The target is the rRNA maturation RNase YbeY from the Microgenomates group.

Target sequence: MENKVLIKYPKSWGLDEKIVRKFSLELLKKFGFGKNTELSVVFVGRKKAKELNIKYRQKDYIPQVLGFPMSKETDVDGFRHLGDIVICSAKLKYESKYQNKSIDKVLFEWLEHGLENLMKG

Starting minibinder sequence: SNSITAKLKDGTILTIIDEGDKRYEVIPSNDNYTPIFAVIKRKGDKYFIRVRVVDDKTSKYKLIYIPLNEDDLKALGFDPAKQ

A model of the two together, with the target as the first chain:
């Protein structure tokens, strides 16, 4: 009945998984996904983020957010999987300092942007 | 005892490592794929690990489903009774 948010991050980051889940669930509802929808949120370092950007977008720089949409068909477990949002944690921290915003505010904005990108395909 | 290997049709070997808390690291044997995320999924009485990668030849993402037997589940620290 409920939505599912899968989160992967290096344990050494001290990331508050609860806030990531809360924001992601709120955004899923905002985008019209009230149930049976799965989203993956993956936090990576600079090296992995750059590697994904090169391999997927042919862009040789460290990205802030990448979206990897799924077909939106029901997966084998009965959930509709929207795809993966990949966030570079170092860029998140830098943006918080540069914008003079809390990390939580930047995180919410980047999750929203990532989800917008998944919906556009 | 905390990893499995699977051979893909193109000869690539994926090493999948249990990192605890339903997290998995995927290490390809070559540069054909760049892993994004992996998660164990159930369909009926069967289990699979769904691995999302960028296919480096096509620059497109790809889903790979690898069937898991009982030994694989044990190696990955996955207990079907606790799900």

All structures and effects on binding described here are computed predictions, not laboratory measurements.

The first variant, R23->Q in binder strand 3, is predicted to boost binding. The arginine lies against the target's K8 and K11, placing its positive charge near that of K11. Glutamine keeps the K8 contact, rests against target Y9 and hydrogen bonds to its backbone. Relief of charge repulsion is a plausible reason for the gain, and this variant becomes the working design.

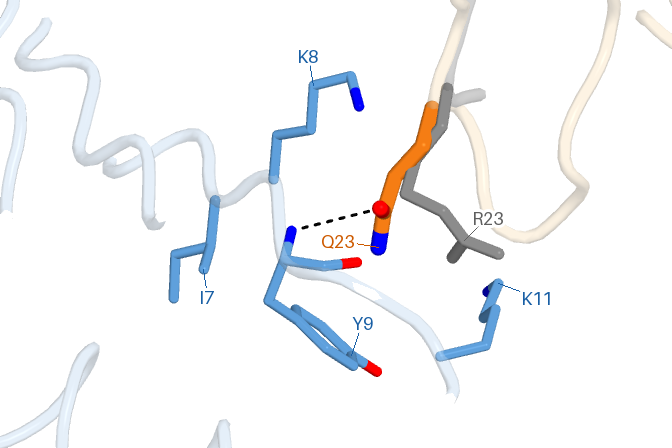
R23->Q, with the old side chain in gray, the new one in orange and target residues I7, K8, Y9 and K11 in blue. Each close-up shows one of several predicted models, with close polar atoms joined by dashes; a bond that most other predictions lack is treated as absent in the text.

L63->W, in strand 6, leaves predicted binding about the same. Tryptophan retains the leucine's contact with target M70 and also reaches H81. The added surface brings no evident benefit, so leucine stays.

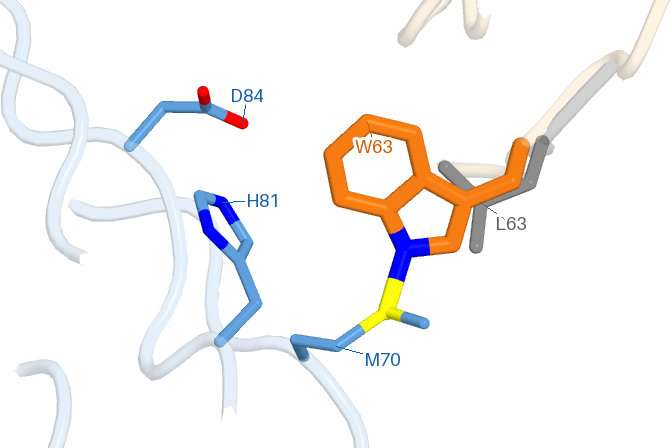
L63->W beside target M70, H81 and D84.

Together, R42->G in strand 4, R50->K in strand 5 and Y61->S in strand 6 are predicted to diminish binding greatly. Glycine gives up only marginal contacts. Lysine keeps the salt bridge to target E38 but loses D75 and H81, which arginine's broader charged group engages at the same time. Where tyrosine lay against target P69, serine meets F68, M70 and D84, and its backbone bonds to P69 and S71. Distant contacts with target K8 and Y9 also disappear, suggesting that the binder shifts. The loss cannot be assigned to one change, and none is kept.

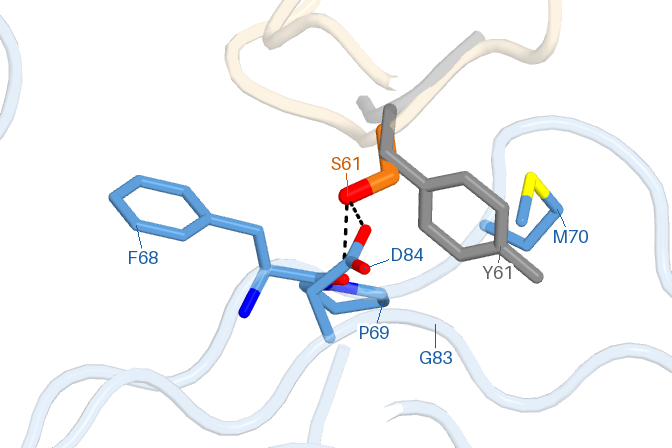
Y61->S, with the old binder laid onto the new pose, near target F68, P69, M70, G83 and D84.

A variant combining Y24->F in strand 3, D56->N in a loop and Y65->F in strand 6 is predicted to boost binding. Either ring at position 24 only grazes target K8. Asparagine stays against target K55 without the aspartate's salt bridge, while F65 gives up the tyrosine's hydrogen bond to target D75 and its contact with V76. These lost interactions do not explain the improvement. All three changes enter the working design.

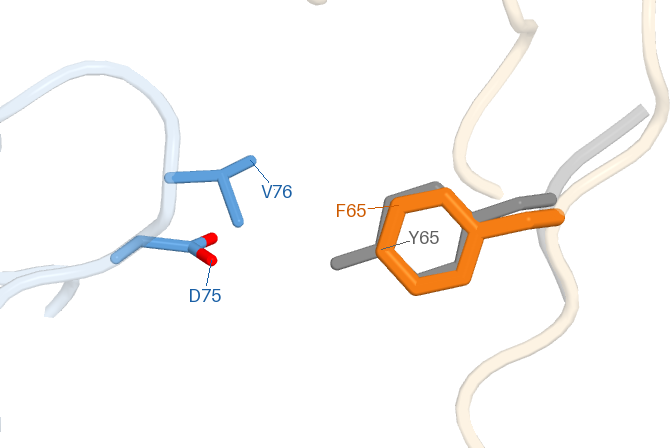
Y65->F with target D75 and V76.

T34->N, in strand 4, is predicted to diminish binding. Threonine sits against E51 and L52 on a target helix, whereas asparagine keeps L52 and trades E51 for a hydrogen bond to K48. A small hydroxyl-bearing side chain may fit this helix face better than an amide, and threonine is retained.

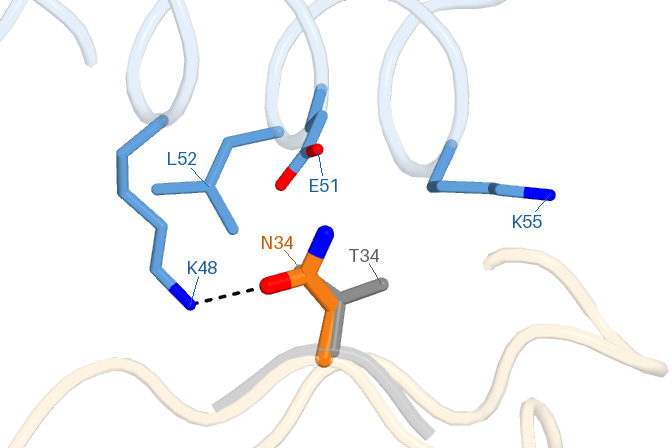
T34->N alongside target K48, E51, L52 and K55.

Introducing G20->Q in strand 2, F37->I in strand 4 and S59->A in strand 6 is expected to diminish binding. Q20 gains contact with target K11. However, the phenylalanine spans L6, K8, S40 and V42 on the target's strands, and isoleucine reaches only K8 and V42. Alanine also lacks the hydroxyl that bonds to target Q58 and the K55 backbone. Either loss could contribute, and the set is not adopted.

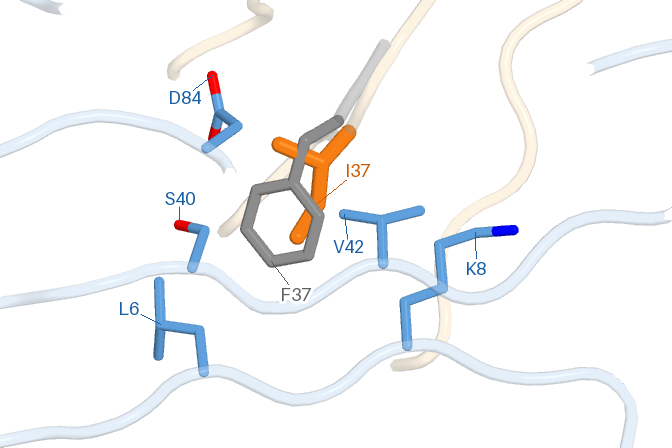
F37->I among target L6, K8, S40, V42 and D84.

The combination of E19->R in strand 2, I36->L in strand 4 and L63->M in strand 6 is predicted to diminish binding sharply. Arginine replaces a salt bridge to target K8 with a backbone hydrogen bond to K11, and binder E25 loses its own bridge to K8. L36 remains by target D84 but leaves F68 for V42 and V86, while M63 keeps M70 and adds E73. Reversing a charge beside two target lysines is a likely cost, although it is not tested alone. The working design is unchanged.

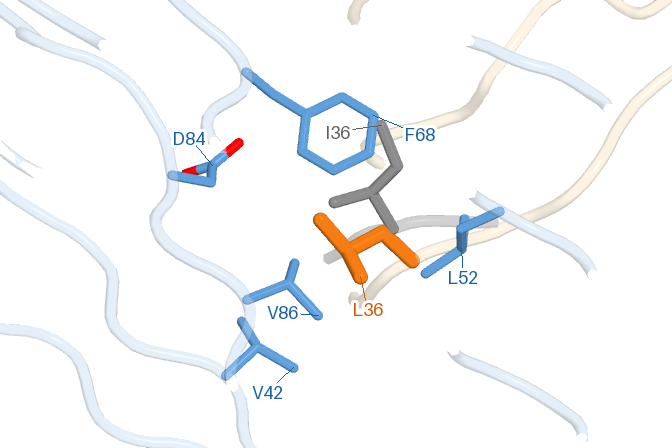
I36->L with target V42, L52, F68, D84 and V86.

F24->H in strand 3, made with K41->R and R42->G in strand 4, is predicted to diminish binding. Histidine remains at the fringe of target K8, and glycine loses a faint contact with D77. At position 41, arginine preserves the salt bridge to target E38 but not that to D77, and is still near the like charge of K4. Binder Y61 also loses its bond to the target's P69 backbone. The cause may thus be local or distributed, and the changes are dropped.

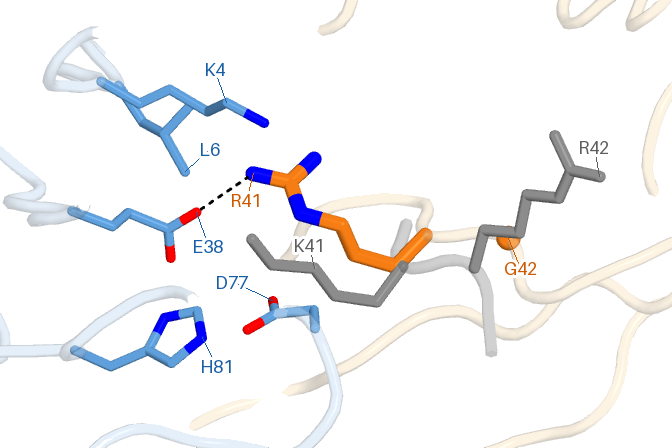
K41->R and R42->G near target K4, L6, E38, D77 and H81.

Reverting F65->Y in strand 6 has little effect on predicted binding. The restored hydroxyl bonds to target D75, where phenylalanine has no stable contact. This bond appears dispensable, and the earlier gain probably owes more to Y24->F or D56->N than to position 65. The working design keeps F65.

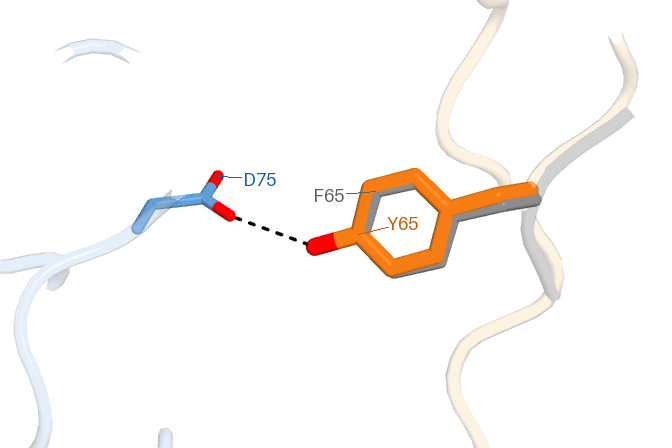
F65->Y next to target D75.

Combining E19->Q, F24->L and F37->K, in strands 2, 3 and 4, is predicted to diminish binding severely. The binder can no longer be placed reliably on the target, so its new contacts are unknown. The changes remove the charge that paired with target K8 and put a lysine where a ring covered L6 and V42, close to that same K8. Both effects could be unfavorable, and nothing is carried forward.

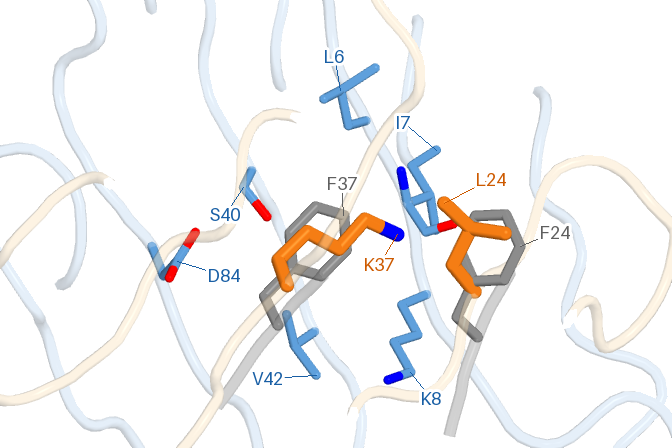
F37->K and F24->L with target L6, I7, K8, S40, V42 and D84.

With Q23->S in strand 3, predicted binding is essentially unchanged. Serine only brushes target K8 and lacks the glutamine's interactions with Y9. This supports the inference that R23->Q helps mainly by removing a positive charge, with little owed to its hydrogen bond. Glutamine remains in place.

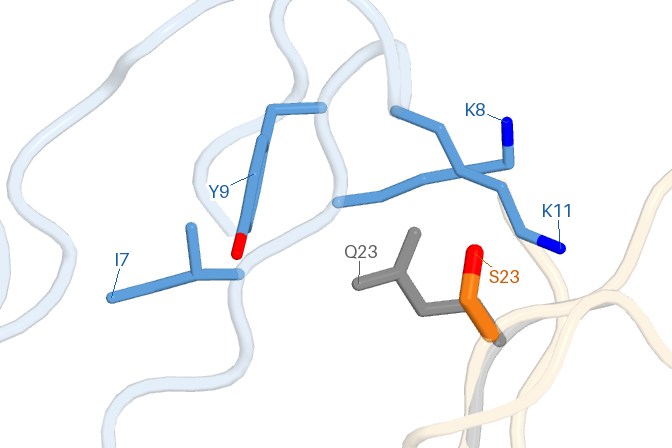
Q23->S beside target I7, K8, Y9 and K11.

R52->S, in strand 5, is predicted to boost binding. Arginine lies against target F68 and M70, bonds to the backbone of F68 and P69, and forms a salt bridge with D84. Serine simply hydrogen bonds to D84, but its neighbors adjust. Binder I36 gains target L52, and binder Y61 exchanges its Y56 contact and P69 backbone bond for contact with M70 and a bond to D84. The smaller residue may let these side chains settle more favorably, and it joins the working design.

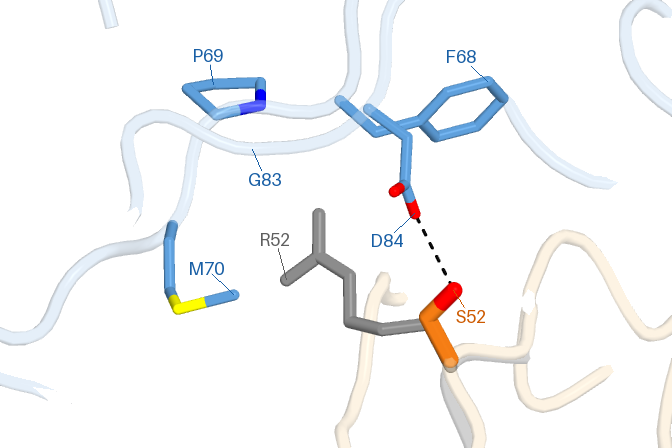
R52->S among target F68, P69, M70, G83 and D84.

The strand 4 change I36->M makes no appreciable difference to modelled binding. Both side chains touch target L52, F68 and D84, suggesting that this site accepts either nonpolar shape. Isoleucine is kept.

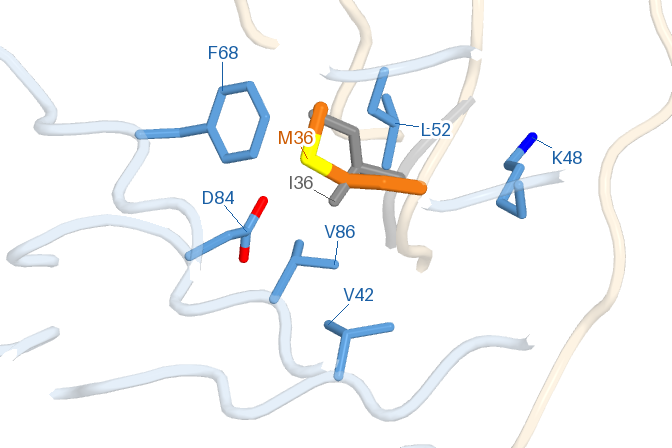
I36->M with target V42, K48, L52, F68, D84 and V86.

A variant carrying T34->S and F37->V in strand 4 and F65->W in strand 6 is predicted to bind about as well as the working design. Serine replaces the threonine's contacts with target E51 and L52 by a hydrogen bond to E51. Valine loses target S40 but still covers L6, K8 and V42. Tryptophan only skims target D75, whereas F65 now rests on V76 in the working design. The set appears tolerated but is not adopted.

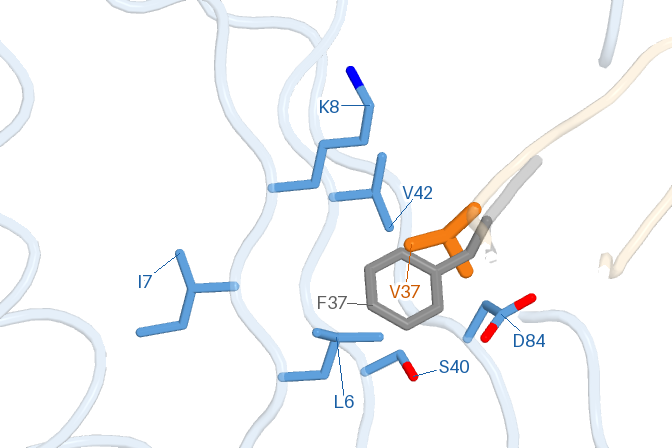
F37->V near target L6, I7, K8, S40, V42 and D84.

Q23->H, F37->L and F65->Y, in strands 3, 4 and 6, together leave predicted binding level. Histidine stays against target K8 and Y9, with its hydrogen bond going to the backbone of I7 instead of Y9. Leucine holds target L6, K8 and V42 without S40, and tyrosine adds a bond to D75. Binder E19 loses its salt bridge to K8, so gains and losses may cancel. The working design stands.

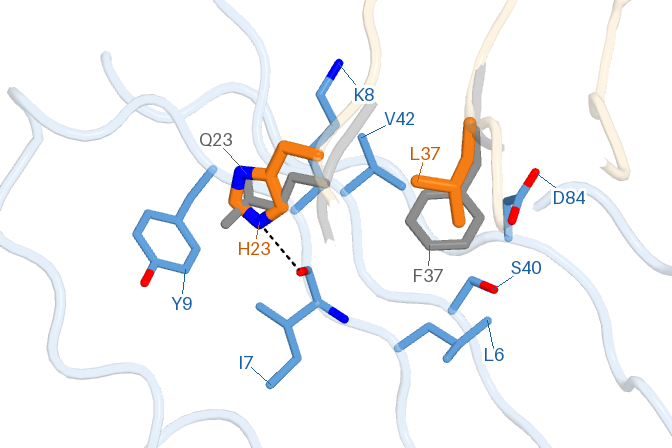
F37->L and Q23->H with target L6, I7, K8, Y9, S40 and V42.

In a binder loop, S29->K is predicted to be neutral for binding. Neither residue makes lasting contact with the target, which probably explains why the added charge matters little. Serine stays.

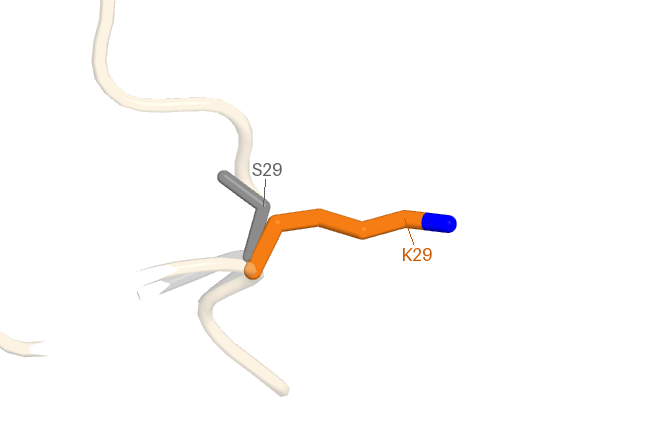
S29->K, with no target residue near enough to draw.

R42->K, in strand 4, scarcely alters computed binding. Both side chains are positive and only graze target V76 and D77, consistent with a peripheral role. Arginine is retained.

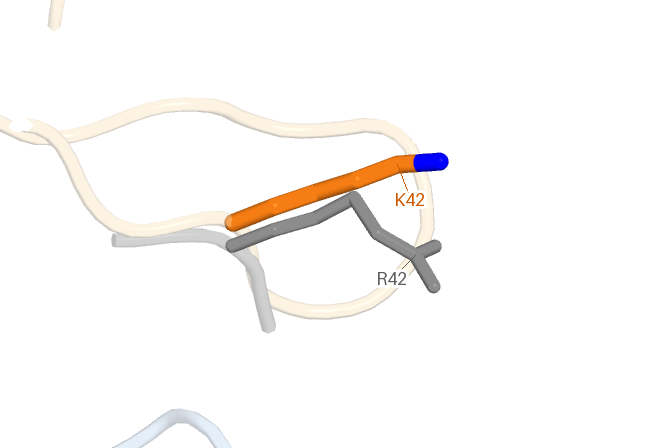
R42->K, with no target residue within drawing range.

When Q23->M and F24->Y in strand 3 accompany F37->H in strand 4, predicted binding holds steady. Methionine touches target K8, Y9 and K11 without the glutamine's hydrogen bond, and position 24 remains marginal. Histidine keeps a ring against target L6, K8 and V42 and hydrogen bonds to S40, which may let it stand in for phenylalanine. These changes are not carried forward.

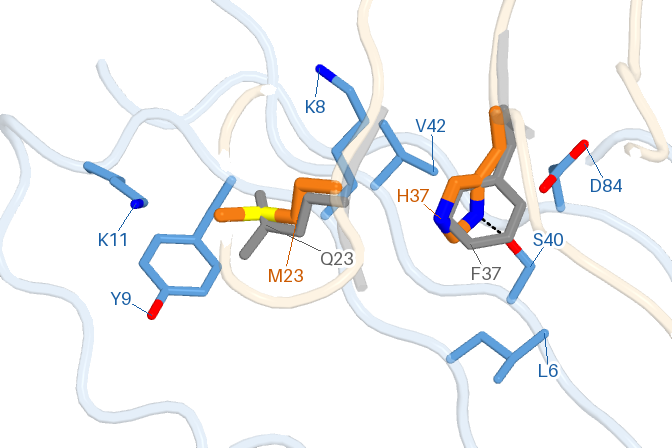
F37->H and Q23->M beside target L6, K8, Y9, K11, S40 and V42.

The best design overall carries R23->Q, Y24->F, R52->S, D56->N and Y65->F. Together these are predicted to boost binding greatly over the start, and the interface is modelled with confidence.

Final sequence: SNSITAKLKDGTILTIIDEGDKQFEVIPSNDNYTPIFAVIKRKGDKYFIRVSVVDNKTSKYKLIFIPLNEDDLKALGFDPAKQ

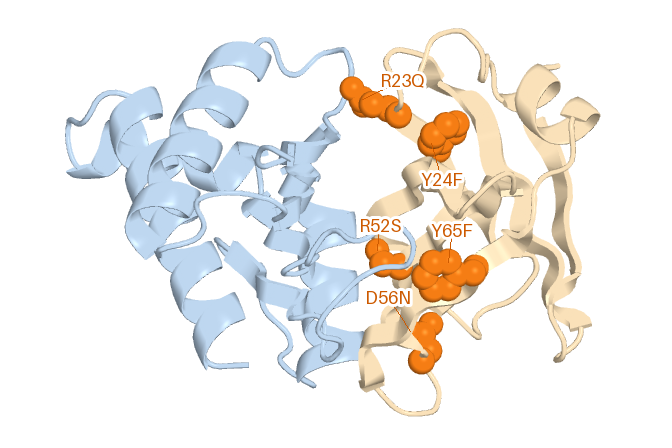
The whole final complex, with the target in pale blue, the binder in pale orange and side chains that differ from the start as orange spheres.

The predictions favor a binder whose strands present nonpolar side chains flanked by complementary charges. Binder F37 and V39 cover the target patch around L6, while I36, V54, Y61 and L63 cover the surface formed by L52, Y56, F68, P69 and M70. At position 37, valine, leucine and histidine all preserve the L6 contact and are tolerated in combination, whereas isoleucine and lysine occur only in poorer variants, alongside other changes. Serine is preferred to arginine at binder position 52, facing target D84, and threonine to asparagine at position 34, against the target helix.

Near the target's K8 and K11, the predictions favor an uncharged residue at binder position 23 and support keeping acidic E19 and E25, so added positive charge is best avoided there. The target's acidic E38, D75 and D77 are met by binder K41 and R50. These two are worth preserving, as are Y61 and the hydroxyl of S59, although the evidence comes only from combined changes. Extra bulk at position 63 and an extra hydrogen bond at position 65 bring no predicted gain, which suggests that fit and local charge matter more to this target than additional contacts.